User: The target is a putative conserved secreted protein from an unclassified Synechococcus.

Target sequence: MKLTPLLSALLLSAAPVVADDFLYLKCDTKIKYNMISPYPEEGEKDHVIYYEVDLKNKILTDLAYIDETYEVKIENGVIFQTSEDYDEEKMLTETMTTEISFDPPGRIVSRASAKSVDNSFEYTAELRGVCETSNTGYEAE

Starting nanobody, numbered sequentially along the chain: DVQLQESGGGLVQAGGSLRLSCAASGSILGFLVVGWWRQAPGKEREFVARIFLNTNPKLADSVKGRFTISIDSAENTLALQMNRLKPEDTAVYYCFATNLREYWGQGTQVTVSS

Modelled complex:
Amino acid sequence: MKLTPLLSALLLSAAPVVADDFLYLKCDTKIKYNMISPYPEEGEKDHVIYYEVDLKNKILTDLAYIDETYEVKIENGVIFQTSEDYDEEKMLTETMTTEISFDPPGRIVSRASAKSVDNSFEYTAELRGVCETSNTGYEAE
Amino acid sequence: DVQLQESGGGLVQAGGSLRLSCAASGSILGFLVVGWWRQAPGKEREFVARIFLNTNPKLADSVKGRFTISIDSAENTLALQMNRLKPEDTAVYYCFATNLREYWGQGTQVTVSS
């Protein structure tokens, strides 16, 4: 009798290939912030970020506390994200850049800034840390 | 996106009190700074109050002694208790939070009539 149909069925039953379109990262970081306006203030905090990377569509999602998605470029095992947004209601310009090494897993550096047009608010932050791959997604709180 | 949702605004007579609440789509304790800003029509945004990492709060001089800011970790909310309200306190009040980025709520109207 034919063993070939059984091998074909086994290949079909072992095909969660769809799950391989995603990469999960846990990044242990330190974030340093600088409030420039209205009150000069700076501080730092240890911060854990959980990322989902949609490798097919090149989308980075921050899963730690907030579902935030970003289109990214992926080159030589490094994720590059850059954004600049203007919030017309708040008259606020925001920028963010992020660089994550993931193949091999390693360094993350991110920089963010926000400034209002009227100069009543200005804020910057820098995040540095190390990421590692995870076999699980974002952990529920 | 982060979702911050304010509630508790309304119309109150001078001398009255209101309590504003801000709910976050993630853990409120996950932010570095949480607080409140306000904006009256035709005016610039004005700082009201903030809490850094659940430490002692900072309040604007114009509201010290009248306003209190707090975090209710069980309800996952940030609150602003406003007492002895004055017509000058009339504004849209915005919840504000930061970590790597900054986030703003949609605002809630507070109107203090004389």
């Amino acid at each position: 009798m034919k063993l070939t149909p059984l091998l074909s069925a086994l290949l079909l039953s072992a095909a969660p290939v769809v799950a391989d379109d995603f990469l999960y990262l846990k990044c242990d970081t330190k974030i340093k912030y600088n409030m420039i306006s209205p009150y000069p203030e700076e501080g730092e905090k240890d911060h854990v970020i959980y990322y989902e990377v949609d490798l097919k569509n090149k989308i980075l999602t921050d899963l730690a506390y907030i579902d935030e998605t970003y289109e990214v470029k992926i080159e030589n095992g490094v994720i590059f994200q850059t954004s600049e947004d203007y919030d017309e209601e708040k008259m606020l310009t925001e920028t963010m850049t992020t660089e994550i090494s993931f193949d091999p897993p390693g360094r993350i550096v991110s920089r963010a800034s926000a400034k209002s047009v009227d100069n009543s608010f200005e804020y910057t932050a820098e995040l540095r840390g190390v990421c590692e791959t995870s076999n699980t997604g974002y952990e529920a709180e | 996106d982060v979702q911050l949702q304010e509630s508790g605004g309304g119309l109150v007579q001078a001398g009255g009190s209101l309590r504003l609440s801000c709910a976050a789509s993630g853990s409120i304790l996950g932010f570095l700074v949480v607080g409140w800003w306000r904006q009256a029509p035709g005016k610039e945004r004005e700082f009201v109050a903030r809490i850094f990492l659940n430490t002692n709060p900072k309040l604007a001089d114009s509201v010290k002694g009248r306003f209190t800011i707090s975090i209710d970790s069980a309800e996952n909310t940030l609150a602003l208790q406003m007492n002895r309200l004055k017509p000058e306190d009339t504004a849209v009040y915005y919840c504000f939070a930061t970590n790597l980025r900054e986030y703003w709520g949609q605002g809630t109207q507070v109107t203090v009539s004389s």

Reply: All structures and binding effects discussed here come from computation and are not experimental findings.

User: Take the starting nanobody as the template. What do p.Ser27Ala, p.Phe31Asn and p.Arg101Thr do? Ser27 and Phe31 graze target Tyr65 and Lys45, respectively. Arg101 in CDR3 forms salt bridges with target Glu68 and Glu94, hydrogen-bonds to Tyr70 and touches Met96.

Reply: Predicted binding is reduced, and the variant cannot be placed reliably on the target. Losing a positive charge between glutamates is a plausible cause, though the CDR1 substitutions may contribute.

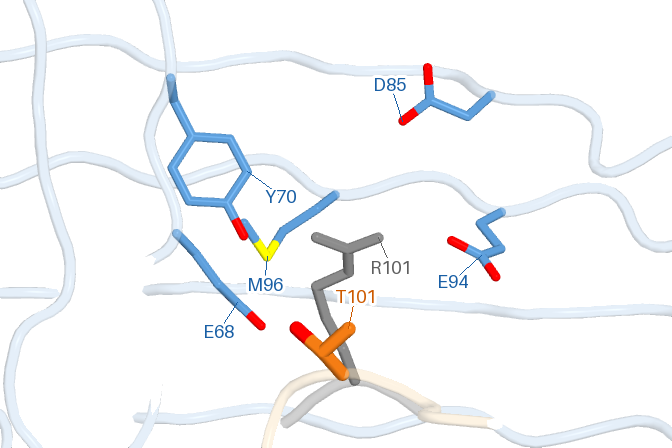
The p.Arg101Thr variant is laid onto the earlier pose near target Glu68, Tyr70 and Glu94, with the old side chain gray, the new one orange and target residues blue. Throughout, dashed lines are the polar contacts of just the one model drawn; the text counts only contacts that most of the models share.

User: What about p.Gly30Ser, p.Leu32Tyr and p.Leu53Val? Gly30 skims target Lys45, His47 and Tyr65, Leu32 rests against target Ile31, Tyr33 and Lys45, and Leu53 also meets that lysine.

Reply: This variant is inferior by the score. Its pose is uncertain, so I can only suggest that tyrosine is too bulky for the space Leu32 fills.

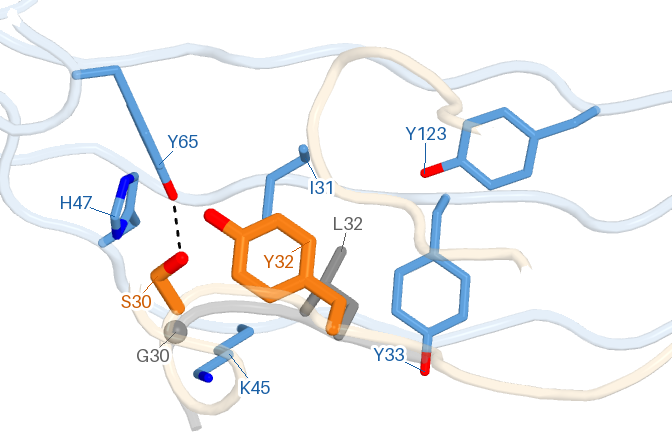
The p.Leu32Tyr and p.Gly30Ser substitutions appear with target Ile31, Tyr33, Lys45 and His47.

User: And p.Phe31Leu with p.Leu32Glu? Phe31 only brushes target Lys45, while Leu32 covers the patch around target Ile31 and Tyr33.

Reply: Predicted binding is reduced, with no dependable pose. Glutamate could in principle pair with target Lys45, but putting a charge against a largely nonpolar patch probably costs more.

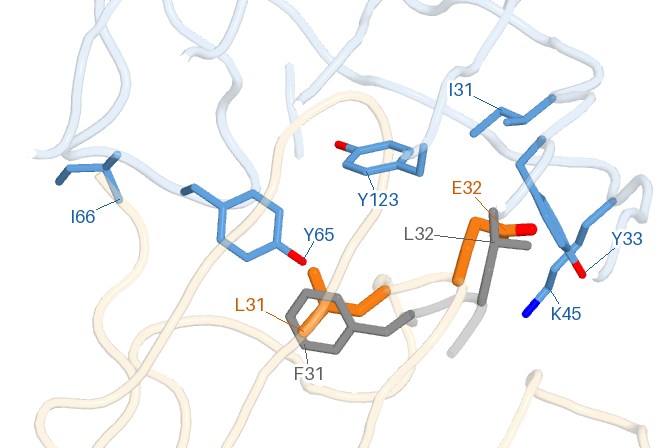
Target Ile31, Tyr33, Lys45 and Tyr65 are drawn around p.Leu32Glu and p.Phe31Leu.

User: Suppose p.Leu32Asp alters that same contact, alongside p.Tyr103Ile. Tyr103 in CDR3 lies against target Glu68 and hydrogen-bonds to it.

Reply: By the score, the pair is inferior, and its placement is unresolved. Aspartate brings charge to the nonpolar patch and isoleucine has no hydroxyl for target Glu68, so either could be responsible.

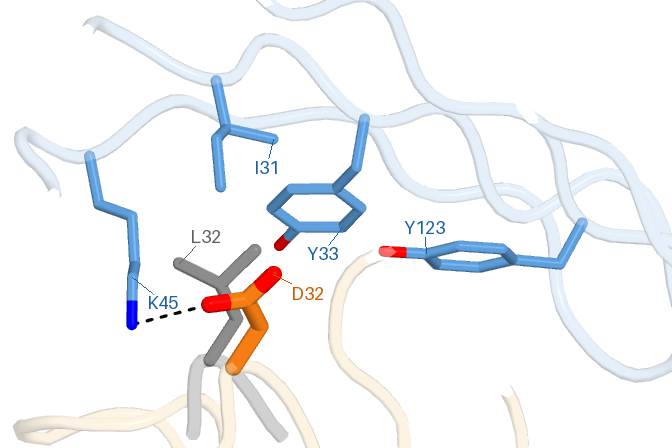
The p.Leu32Asp substitution is shown beside target Ile31, Tyr33 and Lys45.

User: How do p.Leu29Met and p.Phe31Asn fare? In CDR1, Leu29 hydrogen-bonds through its backbone to target Lys45, which Phe31 grazes.

Reply: They reduce predicted binding and leave the pose in doubt. The contacts do not explain this, since methionine could make the same backbone bond.

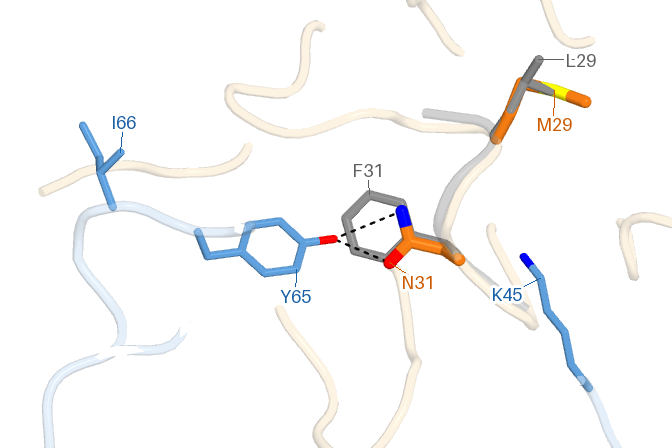
Target Lys45, Tyr65 and Ile66 accompany p.Phe31Asn and p.Leu29Met.

User: What happens with p.Leu29Asp and p.Lys58Asp? Leu29 has that backbone bond, and Lys58 in CDR2 leans on target Tyr39.

Reply: The variant is inferior by the score and has no trustworthy pose. Aspartate lacks lysine's long carbon chain for covering a ring, and extra negative charge may suit this acidic target poorly.

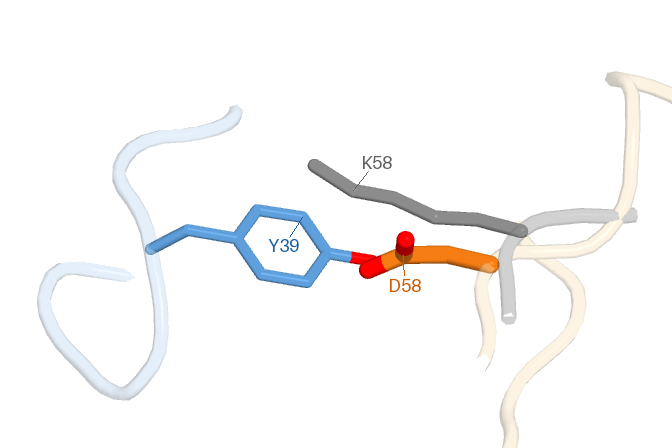
The p.Lys58Asp substitution is drawn with target Tyr39.

User: Consider p.Ser27Phe with p.Leu29Phe. Ser27 sits at the fringe of target Tyr65, and Leu29's backbone meets target Lys45.

Reply: Predicted binding is reduced, and no convincing complex emerges. The rings might disturb the shape of CDR1, but the contacts offer no clear explanation.

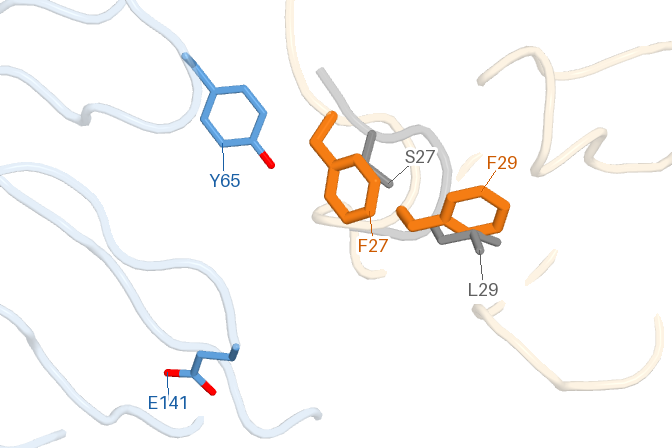
Target Tyr65 and Glu141 are shown with p.Ser27Phe and p.Leu29Phe.

User: What of p.Phe52Asp and p.Asn99Trp? Phe52 in CDR2 lies against target Tyr33, and Asn99 in CDR3 makes a backbone hydrogen bond to target Tyr123.

Reply: The score rates this variant inferior, and its position on the target is unclear. Aspartate gives up a nonpolar contact with a ring, while tryptophan may crowd the interface.

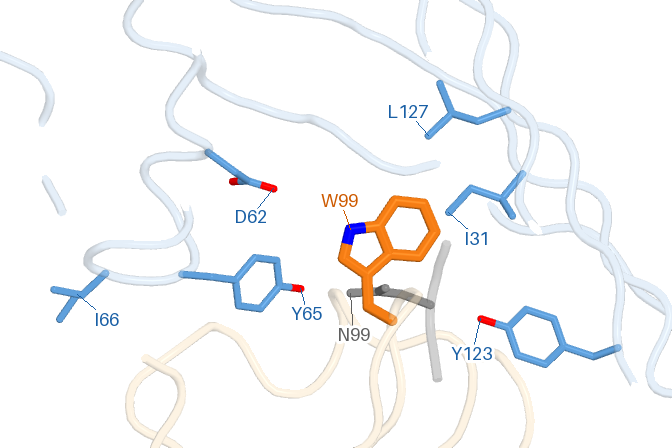
The p.Asn99Trp substitution appears among target Ile31, Tyr65, Ile66 and Tyr123.

User: And p.Leu100Val with p.Tyr103Gln? Leu100 nestles among target Met96, Ser110, Ala112, Ala125 and Leu127, while Tyr103 bonds to target Glu68.

Reply: Predicted binding is reduced, again without a reliable pose. Valine may be too short for that mostly nonpolar pocket, and glutamine, although able to hydrogen-bond, lacks tyrosine's flat surface.

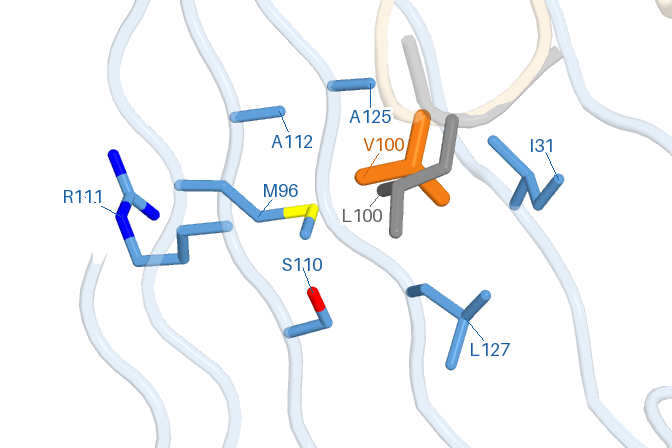
Target Met96, Ala112, Ala125 and Leu127 surround p.Leu100Val.

User: How about p.Phe52Leu and p.Glu102Ser? Phe52 contacts target Tyr33. Glu102 in CDR3 touches target Leu92, Glu94, Ala114 and Phe121, placing its charge near that of Glu94.

Reply: Predicted binding is greatly improved, and this variant becomes the template. Leu52 keeps the contact with target Tyr33 and adds Glu41. Ser102 hydrogen-bonds to target Glu94, rests against Tyr123 and makes backbone bonds to both. Replacing charge repulsion with hydrogen bonding is the likely benefit, although the substitutions are not tested separately.

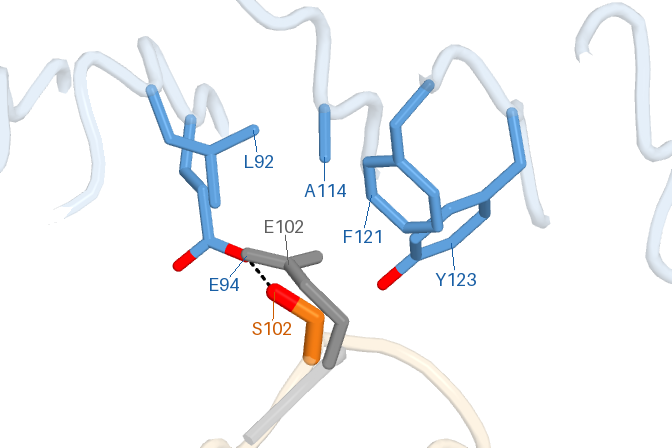
The p.Glu102Ser substitution is shown with target Leu92, Glu94, Phe121 and Tyr123.

User: On this template, what do p.Phe96His, p.Thr98Ser and p.Asn99Ser do in CDR3? Phe96 touches target Phe121, Thr98 hydrogen-bonds to target Tyr123, and Asn99 now meets target Ile31.

Reply: The variant is far inferior by the score. His96 still touches target Phe121, but Ser98 hardly reaches Tyr123, and Ser99 exchanges the Ile31 contact for a backbone bond to Tyr123. Smaller or more polar side chains probably cover this hydrophobic surface less well.

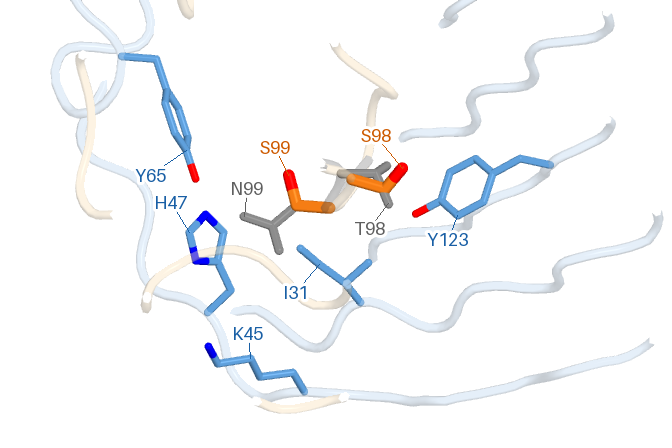
Target Ile31, His47 and Tyr123 are drawn near p.Asn99Ser and p.Thr98Ser.

User: What about p.Leu32Ile, p.Lys58Ile and p.Thr98Ile? Leu32 now touches target Tyr33, Glu44 and Lys45. Lys58 lies on target Tyr39, and Thr98 bonds to target Tyr123.

Reply: Together they improve predicted binding, giving a new template. Ile32 contacts target Ile31, Tyr33 and Lys45, and Ile58 contacts target Tyr39 and Glu41. Ile98 gives up the hydrogen bond and settles among target Tyr33, Phe121 and Tyr123. That aromatic cluster plausibly prefers a hydrocarbon side chain, but no substitution can be credited alone.

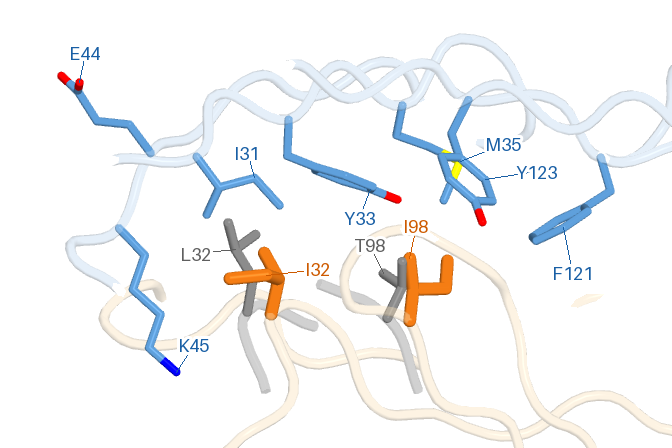
The p.Leu32Ile and p.Thr98Ile substitutions appear with target Ile31, Tyr33, Phe121 and Tyr123.

User: And p.Leu100Ile with p.Tyr103Asp? Leu100 contacts target Met96, Ala112 and Leu127, with a backbone bond to Tyr123. Tyr103 still bonds to target Glu68.

Reply: Predicted binding is reduced. Ile100 keeps the backbone bond but trades target Met96 for Ser110. Asp103 loses target Glu68 and only skims Tyr65. A poorer pocket fit and an acid replacing a glutamate's partner could both matter.

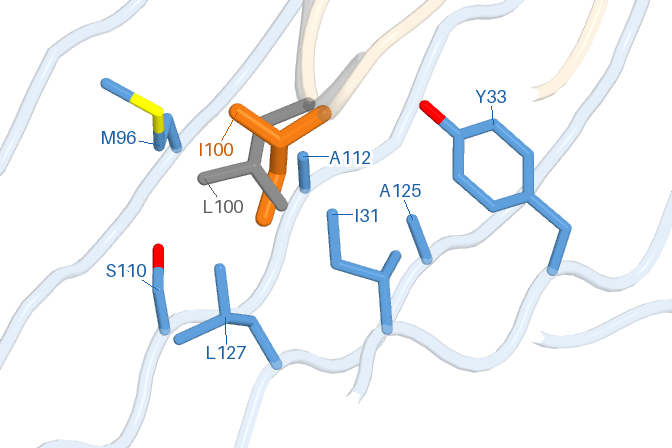
Target Met96, Ser110, Ala112 and Leu127 frame p.Leu100Ile.

User: What follows from p.Ile58Lys and p.Asn99Leu? Ile58 touches target Tyr39 and Glu41, and in this template Asn99 hydrogen-bonds to target Tyr65.

Reply: This variant is superior by the score and takes over as the template. The restored Lys58 keeps only target Tyr39, while Leu99 lies against target Ile31 and His47. A medium-sized nonpolar residue seems to suit position 99, given the variants with tryptophan and serine, though the returning lysine may also help.

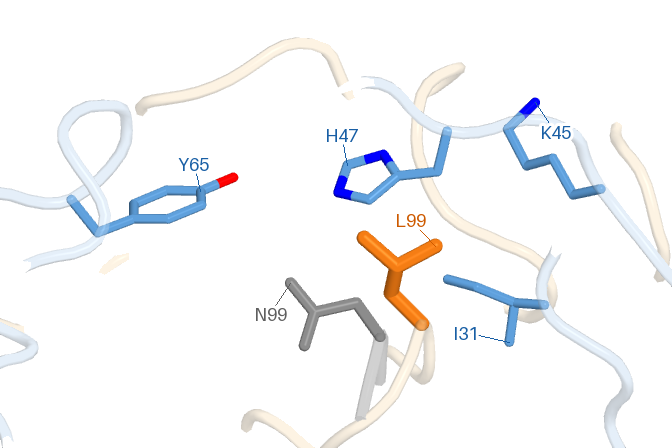
The p.Asn99Leu substitution is drawn with target Ile31, Lys45, His47 and Tyr65.

User: How do p.Gly30Tyr, p.Ile32Ser and p.Ser102Phe compare? Gly30 grazes target Lys45, Ile32 covers target Ile31, Tyr33 and Lys45, and Ser102 bonds to target Glu94 and Tyr123.

Reply: Predicted binding is reduced, so the template stands. Tyr30 gains contacts with target His47, Asp62, Ala64 and Tyr65. Ser32 keeps target Tyr33 and bonds to Tyr123, but loses Ile31 and Lys45. Phe102 reaches target Lys90, Leu92 and Phe121, retaining only the backbone bond to Glu94 from serine's network. The lost packing and hydrogen bonds apparently outweigh the additions.

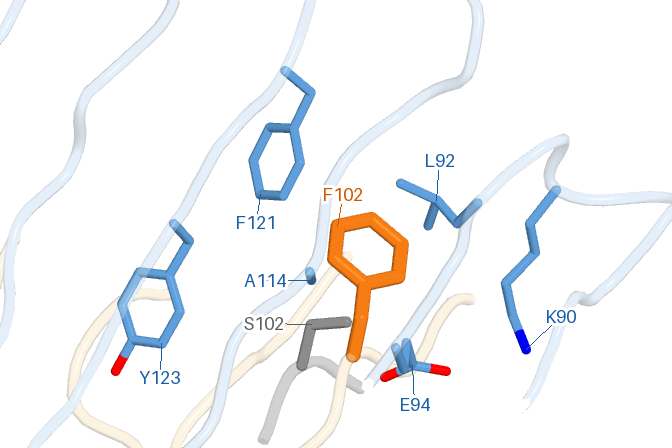
Target Lys90, Leu92, Glu94, Phe121 and Tyr123 are shown around p.Ser102Phe.

User: Which design is best overall?

Reply: The current template, which carries p.Leu32Ile, p.Phe52Leu, p.Thr98Ile, p.Asn99Leu and p.Glu102Ser. Its predicted binding is greatly improved over the start, and its interface is modelled with confidence.

Final sequence: DVQLQESGGGLVQAGGSLRLSCAASGSILGFIVVGWWRQAPGKEREFVARILLNTNPKLADSVKGRFTISIDSAENTLALQMNRLKPEDTAVYYCFAILLRSYWGQGTQVTVSS

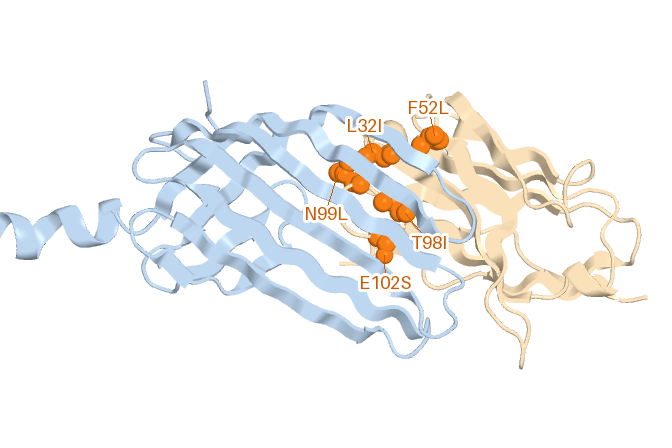
The whole final complex shows the target in pale blue, the binder in pale orange and the side chains that differ from the start as orange spheres.

User: What does this target want from a binder?

Reply: The predictions favor aliphatic side chains against the target's strands: Ile32, Leu52 and Ile98 around target Tyr33, Leu99 against target Ile31 and His47, and Leu100 in the pocket by target Met96 and Leu127. At the acidic edge, they favor small, neutral Ser102 and positive Arg101 beside target Glu94, with Tyr103 bonding to target Glu68.

In the framework, binder Trp37, Phe47 and Trp104 cover the surface formed by target Pro38, Tyr39 and Phe121, while in CDR2 Arg50 pairs with target Glu41. These residues are never varied, so their importance is inferred from contacts alone.

The predictions disfavor acidic, small polar or aromatic residues at binder position 32, serine at 98 and 99, and an acid or bulky ring at 102. Variants that replace Leu29, Phe31, Leu100 or Tyr103 also fare worse. Because every variant combines substitutions, these preferences remain inferences.